# Fitting a nanobody to the helices of a sigma factor sensor

A tryptophan, with its broad aromatic ring, is the most distinctive residue at this site on a Bacteroidota protein annotated as a sensor of an ECF-type sigma factor. Around it lie helices and a short loop. The binder is a nanobody, numbered sequentially along its chain.

Target: MKPYLILLGLLFLSFGSYAQNTSDAKIRAIKISLITDKMKLNADQATKFWPVYNQYESEMRVIWKAKGALKNERGMTAEEIIDERQKLDERTVSIKAKYKNEFLNIISAAQLNSLYLAESEFKNILINQLKK

Starting nanobody: QVQLVETGGGSVQAGDSLTLSCAASERNFSIIVMGWYRQVPGKEREPVAALFWFTGSTNYADSVEGRFTISRDNAKNTMYLRMSSLKPEDTAVYYCAALAVNSYGDAATYWGQGTQVTVSS

Co-folded model of the target and the binder:
Amino acid sequence: MKPYLILLGLLFLSFGSYAQNTSDAKIRAIKISLITDKMKLNADQATKFWPVYNQYESEMRVIWKAKGALKNERGMTAEEIIDERQKLDERTVSIKAKYKNEFLNIISAAQLNSLYLAESEFKNILINQLKK
Amino acid sequence: QVQLVETGGGSVQAGDSLTLSCAASERNFSIIVMGWYRQVPGKEREPVAALFWFTGSTNYADSVEGRFTISRDNAKNTMYLRMSSLKPEDTAVYYCAALAVNSYGDAATYWGQGTQVTVSS
Repeated sequence: MKPYLILLGLLFLSFGSYAQNTSDAKIRAIKISLITDKMKLNADQATKFWPVYNQYESEMRVIWKAKGALKNERGMTAEEIIDERQKLDERTVSIKAKYKNEFLNIISAAQLNSLYLAESEFKNILINQLKK
Repeated sequence: QVQLVETGGGSVQAGDSLTLSCAASERNFSIIVMGWYRQVPGKEREPVAALFWFTGSTNYADSVEGRFTISRDNAKNTMYLRMSSLKPEDTAVYYCAALAVNSYGDAATYWGQGTQVTVSS
């Protein structure tokens, strides 16, 4: 069992009393900690990477919110939901392609792969916490 | 914004010890990682040591592991780098750095102005 998985879980619980005002920021802070640990950015890369990452996450968050809203959308047929989700998936691919190029101007391909792996690991940590 | 001020630099002889301090001022930020970088003229800044806020975990460059210790005093909002068994190759400008997240979740790296450490043979 990995020590930081336990500690990240405890951190999530420890921030519960603050959650109503800063919950998204605290969740992002945990994600950014994991990313930082995996990527091993040098000084120049660290200065240049985070502003681009912030923009990327901002655009992706719009898509994630729209997908979430689709689950609760009343008055839509199943076909309309499928079509709208496909549009959001197409936009996701477009955003990732755009930012892949911007990231590779700053970091190596190996570092970009580590970013994607860290994001996947973070998602799994979050899912495992919710299964309780 | 996060403002970082380094102190404690100076000139010492090989084998000596020296402790650097970094005082942080914070407003509406969560510190994720604090650490030290160093720069020799004509070279890029290189990482020396890092302290992860949530875990207390530390990482060190291979060249300093076993000789340098990073720590934090939460009451004083100050980070330290205790450098033991100093070598001439440790001569550099040392920079405090912090990765911090604002209330909107935006991350940025903040840098101190640097403090000179010189180690004579």

Every structure and binding outcome here comes from computation, not experiment.

At the start, the binder's CDR3 lies against target Ile32 and Trp50, and its CDR2 reaches target Asp37. Each step makes replacements in the parent sequence, the best design up to that point.

## Step 1: N102M + G105D

Here's what N102M + G105D does in CDR3: it lowers predicted affinity. Binder Asn102 only grazes target Ala25, while the Gly105 backbone hydrogen-bonds to target Arg28. Losing glycine's flexibility could disturb that bond, but the variant has no reliable pose to inspect.

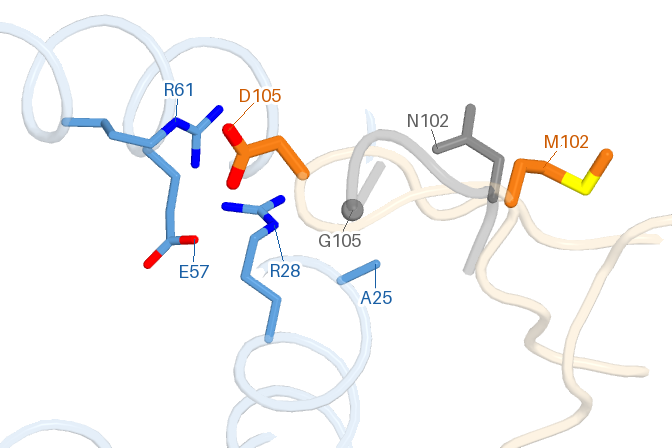
G105D and N102M laid onto the parent's pose near target Ala25 and Arg28, with old side chains gray, new ones orange and target residues blue. Only one of the repeated predictions is pictured each time, with dashes for its possible hydrogen bonds; a bond that most other predictions lack is treated as absent in the text.

## Step 2: S103G + Y104L

The predicted effect of S103G + Y104L is about nil, so the parent stays. Binder Ser103 loses a faint touch with target Ala25, and neither tyrosine nor leucine at 104 makes lasting contact. This part of CDR3 seems to contribute little.

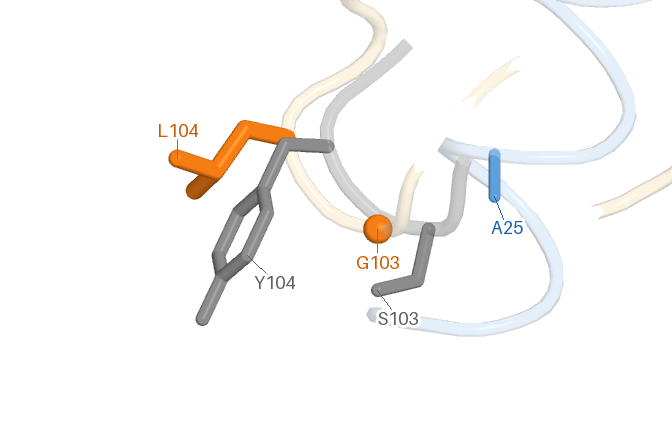
S103G and Y104L near target Ala25.

## Step 3: S103M + A107Q

With S103M + A107Q, predicted binding suffers. Unlike the peripheral Ser103, binder Ala107 nestles against target Ile32 and Trp50, its backbone bonded to Asn54. A long polar glutamine may suit that greasy spot poorly, though no dependable pose emerges to confirm it.

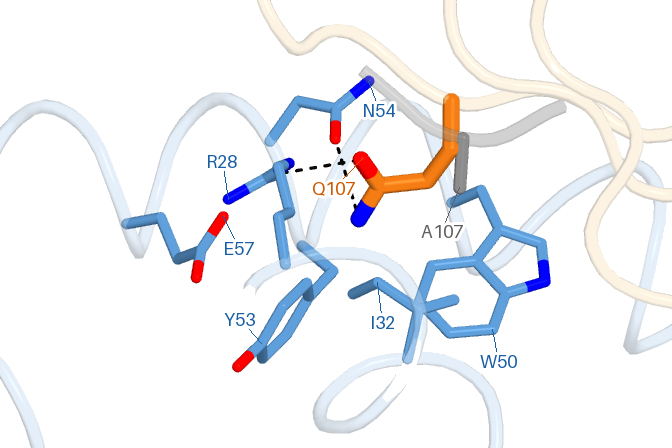
A107Q beside target Ile32, Trp50 and Asn54.

## Step 4: F52R + V101P

Introducing F52R + V101P decreases predicted affinity. In the parent, binder Phe52 in CDR2 rests on target Asp37, and Val101 in CDR3 on Ala29. Arginine might seem a natural partner for aspartate, but the complex can no longer be modelled confidently, and either replacement could be responsible.

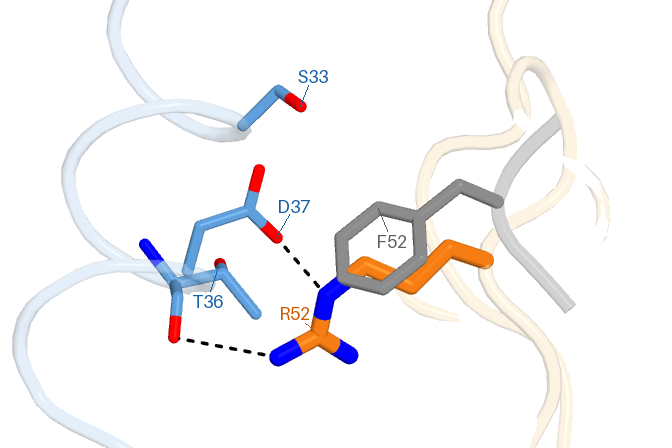
F52R near target Ser33, Thr36 and Asp37.

## Step 5: I32V + F52W + F54T + D106E

I32V + F52W + F54T + D106E is predicted to improve binding and becomes the parent. The larger ring of binder Trp52 covers target Ser33 and Thr36 as well as Asp37. In CDR1, Val32 keeps target Ala29 and Ser33 and adds Ile32.

Binder position 54 gives up target Leu11 for a light touch on Ser33, while 106 stays against Asn54. Broader packing plausibly helps, but the four replacements share the credit.

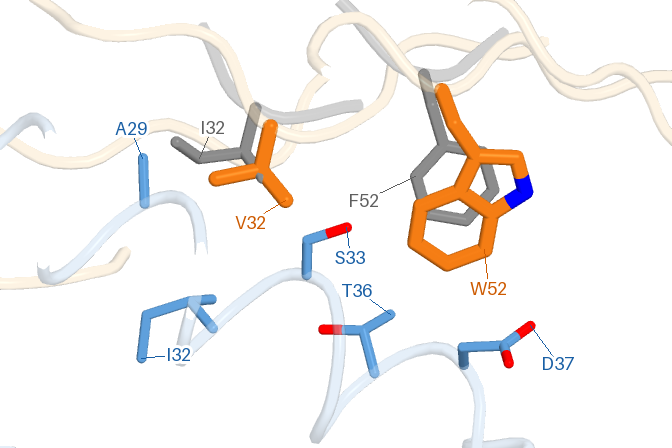
I32V and F52W against target Ala29, Ile32, Ser33, Thr36 and Asp37.

## Step 6: S103L + A107P

When S103L + A107P enters the parent sequence, predicted binding improves greatly, and both are kept. Binder Leu103 merely brushes target Ala25. Pro107 holds onto target Ile32 and Trp50 but loses the backbone bond to Asn54. Proline's rigid ring may brace CDR3 against the tryptophan.

The pose also shifts: binder Val32 and Val33 meet target Thr36, and framework Tyr37 bonds to Asn42.

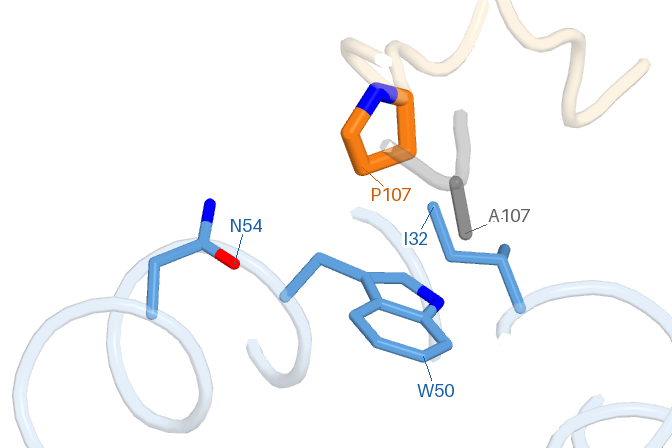
A107P beside target Ile32, Trp50 and Asn54.

## Step 7: V33P + W52F + T54F + E106D

V33P + W52F + T54F + E106D sharply lowers predicted affinity. In the parent, binder Trp52 hydrogen-bonds to the backbone of target Thr36 and Leu41, which phenylalanine cannot do. Pro33 loses target Thr36, and Asp106 only skims Asn54.

Binder Phe54 gains broad contact, including target Ile30, Leu34 and Ile125, but the pose moves and Tyr37 loses its bonds to target Asn42 and Asp44. Local gains may not offset that rearrangement.

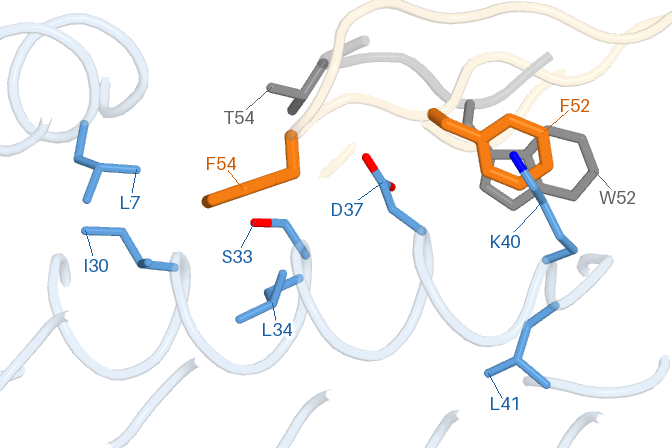
W52F and T54F among target Ile30, Leu34, Asp37, Lys40 and Leu41.

## Step 8: V32F + T54F

The computed effect of V32F + T54F is strongly unfavorable, with no trustworthy pose. Binder Val32 sits against target Ser33 and Thr36, and Thr54 hydrogen-bonds to that same serine. Two added rings may crowd this stretch of helix.

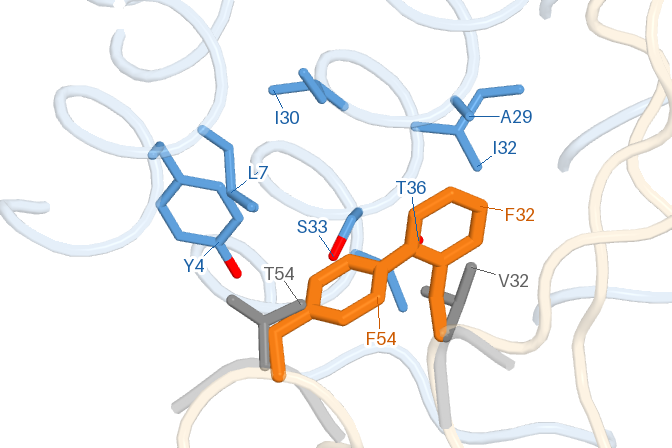
T54F and V32F laid onto the parent's pose near target Ile32, Ser33 and Thr36.

## Step 9: V33S + W52Y

With V33S + W52Y, predicted binding improves, and the pair carries forward. Binder Tyr52 still lies over target Thr36, Asp37 and Lys40, and now hydrogen-bonds to the backbone of Lys40 and Leu41. Its hydroxyl seems well suited to the loop's exposed backbone.

Binder Ser33 has less contact with target Thr36 than valine did, while framework Tyr37 and Trp111 settle onto target Ala43.

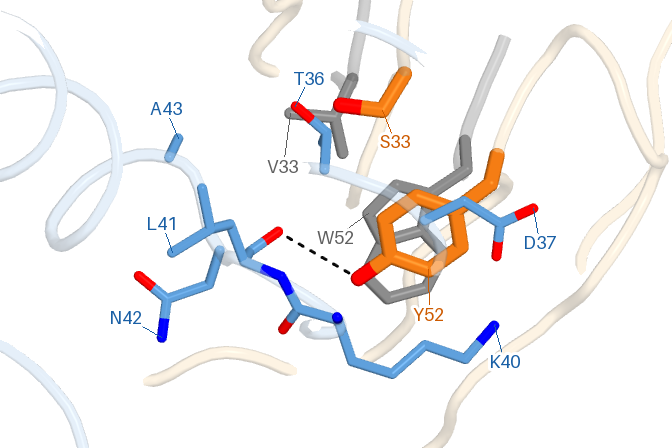
W52Y and V33S near target Thr36, Asp37, Lys40 and Leu41.

## Step 10: L99R + T109R

Introducing L99R + T109R into CDR3 greatly decreases predicted affinity and leaves no credible pose. In the parent, binder Leu99 leans on target Thr36, while Thr109 touches Ala43 and hydrogen-bonds to Thr47. These small, uncharged partners probably offer little room or compensation for two arginines.

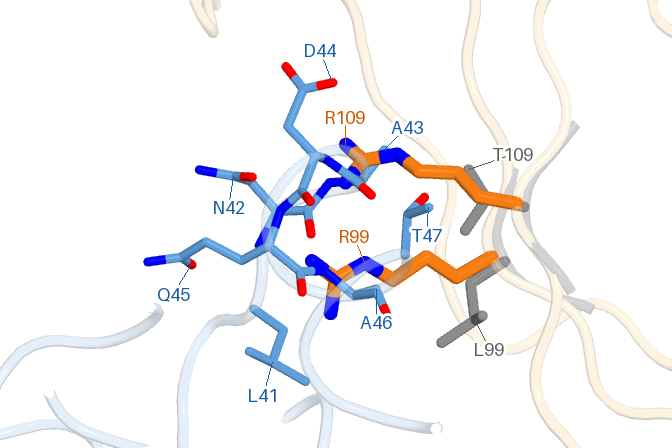
L99R and T109R laid onto the parent's pose near target Ala43, Ala46 and Thr47.

## Step 11: Y52F + T109V

Y52F + T109V is expected to make little difference to binding, and neither is adopted here. Binder Phe52 retains target Thr36, Asp37 and Lys40 without the backbone bonds. Val109 trades the bond to target Thr47 for contact with Ala46. Either those bonds matter little, or a gain at one position hides a loss at the other.

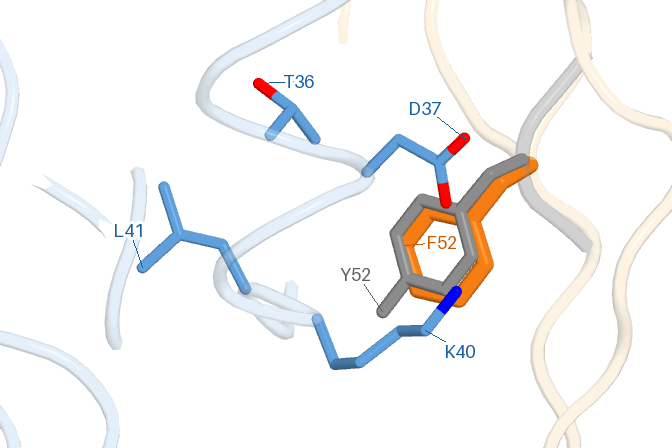
Y52F beside target Thr36, Asp37, Lys40 and Leu41.

## Step 12: Y52L + S57K

When Y52L + S57K goes into CDR2, predicted binding is much weakened. Binder Leu52 touches target Ser33 and Asp37 but no longer reaches the loop. Lys57 replaces serine's bond to target Lys40 with a salt bridge to Asp37, and the pose shifts. The charge pair apparently cannot replace the hold on the loop.

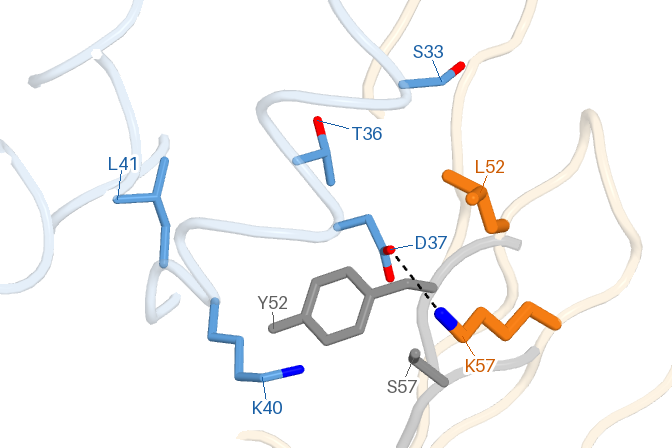
Y52L and S57K near target Ser33, Asp37 and Lys40.

## Step 13: L99E + P107V

L99E + P107V lowers predicted affinity substantially. Binder Val107 keeps target Ile32 and Trp50 and restores the backbone bond to Asn54. Glu99, however, leaves target Thr36 for Trp50 as the binder moves. A carboxylate against that nonpolar ring may be costly, as may losing proline's stiffness.

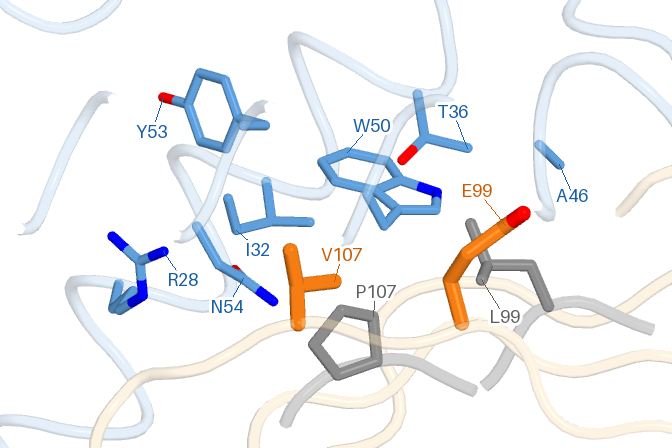
P107V and L99E around target Ile32, Thr36, Trp50 and Asn54.

## Step 14: S33D + Y52S + Y104R + T109S

The predicted effect of S33D + Y52S + Y104R + T109S is heavily unfavorable. Binder Asp33 ends up near the like charge of target Asp37, and little Ser52 loses the loop entirely. Ser109 forfeits the bond to target Thr47, and Arg104 finds no steady partner. Repulsion and lost packing could both drive the accompanying shift in pose.

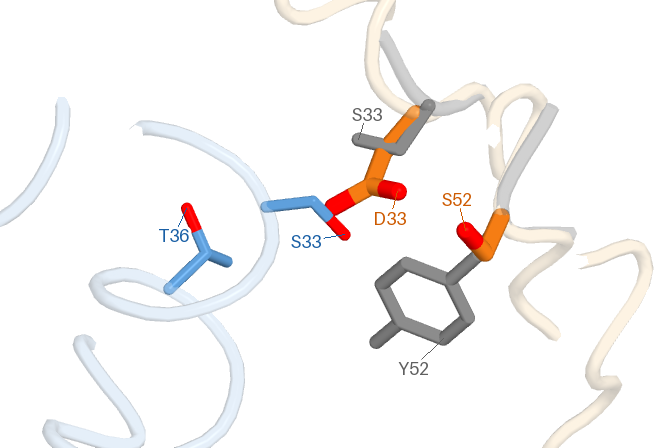
Y52S and S33D near target Ser33 and Thr36, with the old binder laid onto the new pose.

## Step 15: T54F + T109V

With T54F + T109V, predicted binding improves, giving a new parent. Binder Phe54 exchanges a hydrogen bond to target Ser33 for packing across Ser33, Leu34 and Asp37, and neighboring Thr55 gains a backbone bond to Asp37. Val109 again meets target Ala43 and Ala46, a good nonpolar match.

T54F also appears in the poor variants of steps 7 and 8, so its value probably depends on the surrounding residues.

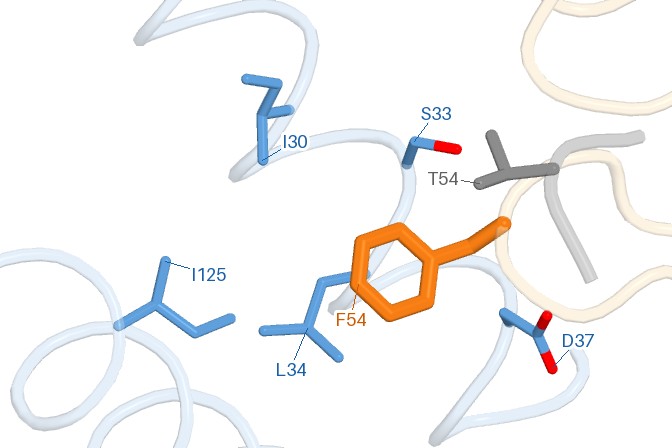
T54F near target Ser33, Leu34 and Asp37.

## Step 16: Y52E + L99R

Introducing Y52E + L99R decreases predicted affinity steeply, and no reliable pose remains. Binder Tyr52 had spanned target Thr36 to Leu41, and Leu99 had covered Thr36 and Ala46. Both packing residues become charged, and the glutamate may also be repelled by target Asp37.

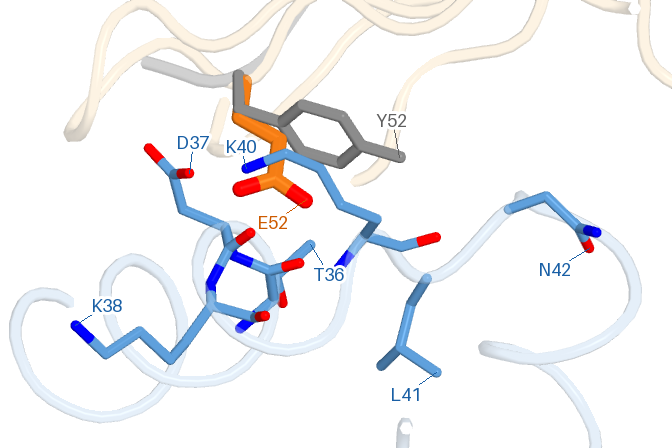
Y52E laid onto the parent's pose near target Thr36, Asp37, Lys40 and Leu41.

## Step 17: F54Y + T55R

F54Y + T55R is predicted to leave binding about the same, so the parent stands. Binder Tyr54 makes the same contacts as phenylalanine. Arg55 keeps its backbone bond to target Asp37 and forms a salt bridge with Glu121, but loses threonine's other bond to Asp37 and sits near target Lys38. These effects may cancel.

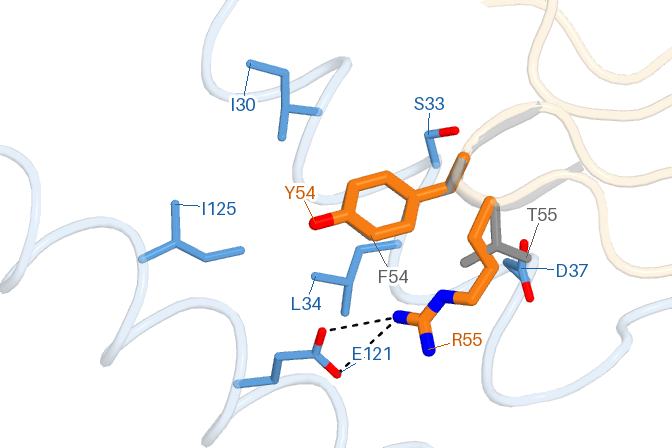
F54Y and T55R near target Leu34, Asp37 and Glu121.

## What the target wants

The best design comes from step 15 and is predicted to bind far better than the start, with a confidently modelled interface. It carries I32V + V33S + F52Y + S103L + D106E + A107P + T109V.

Final nanobody: QVQLVETGGGSVQAGDSLTLSCAASERNFSIVSMGWYRQVPGKEREPVAALYWFTGSTNYADSVEGRFTISRDNAKNTMYLRMSSLKPEDTAVYYCAALAVNLYGEPAVYWGQGTQVTVSS

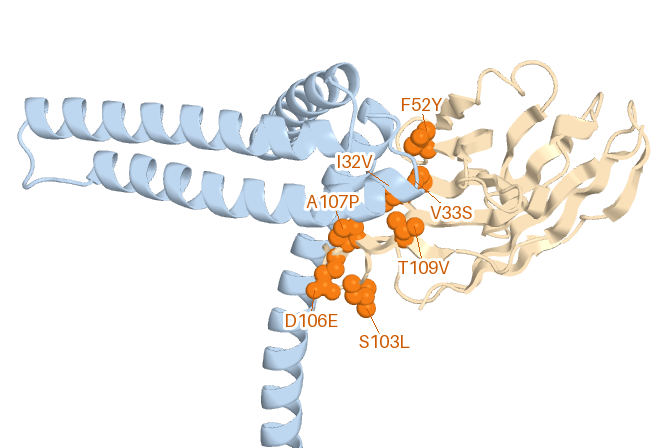
The final complex, with the target pale blue, the binder pale orange and side chains that differ from the start as orange spheres.

Because replacements always come in groups, preferences at single positions are inferences. In CDR2, the predictions favor an aromatic ring at binder position 52, with tyrosine able to bond to the backbone of target Lys40 and Leu41. In this final setting, phenylalanine or tyrosine at 54 covers target Ser33 and Leu34, while Thr55 and Ser57 hydrogen-bond to Asp37.

Elsewhere they favor compact nonpolar side chains: binder Pro107 against target Ile32 and Trp50, Leu99 against Thr36 and Ala46, Val109 against Ala43 and Ala46, and Val32 and Val101 along the helix bearing target Ile32. Framework Tyr37 and Trp111 flank target Ala43, and binder Arg45 pairs with target Asp44.

The predictions argue against charge at binder position 99, a non-aromatic residue at 52, extra bulk at 32, and an acid at 33 facing target Asp37. Above all, they favor keeping the packing around target Thr36 and its neighboring loop over trading it for a new salt bridge.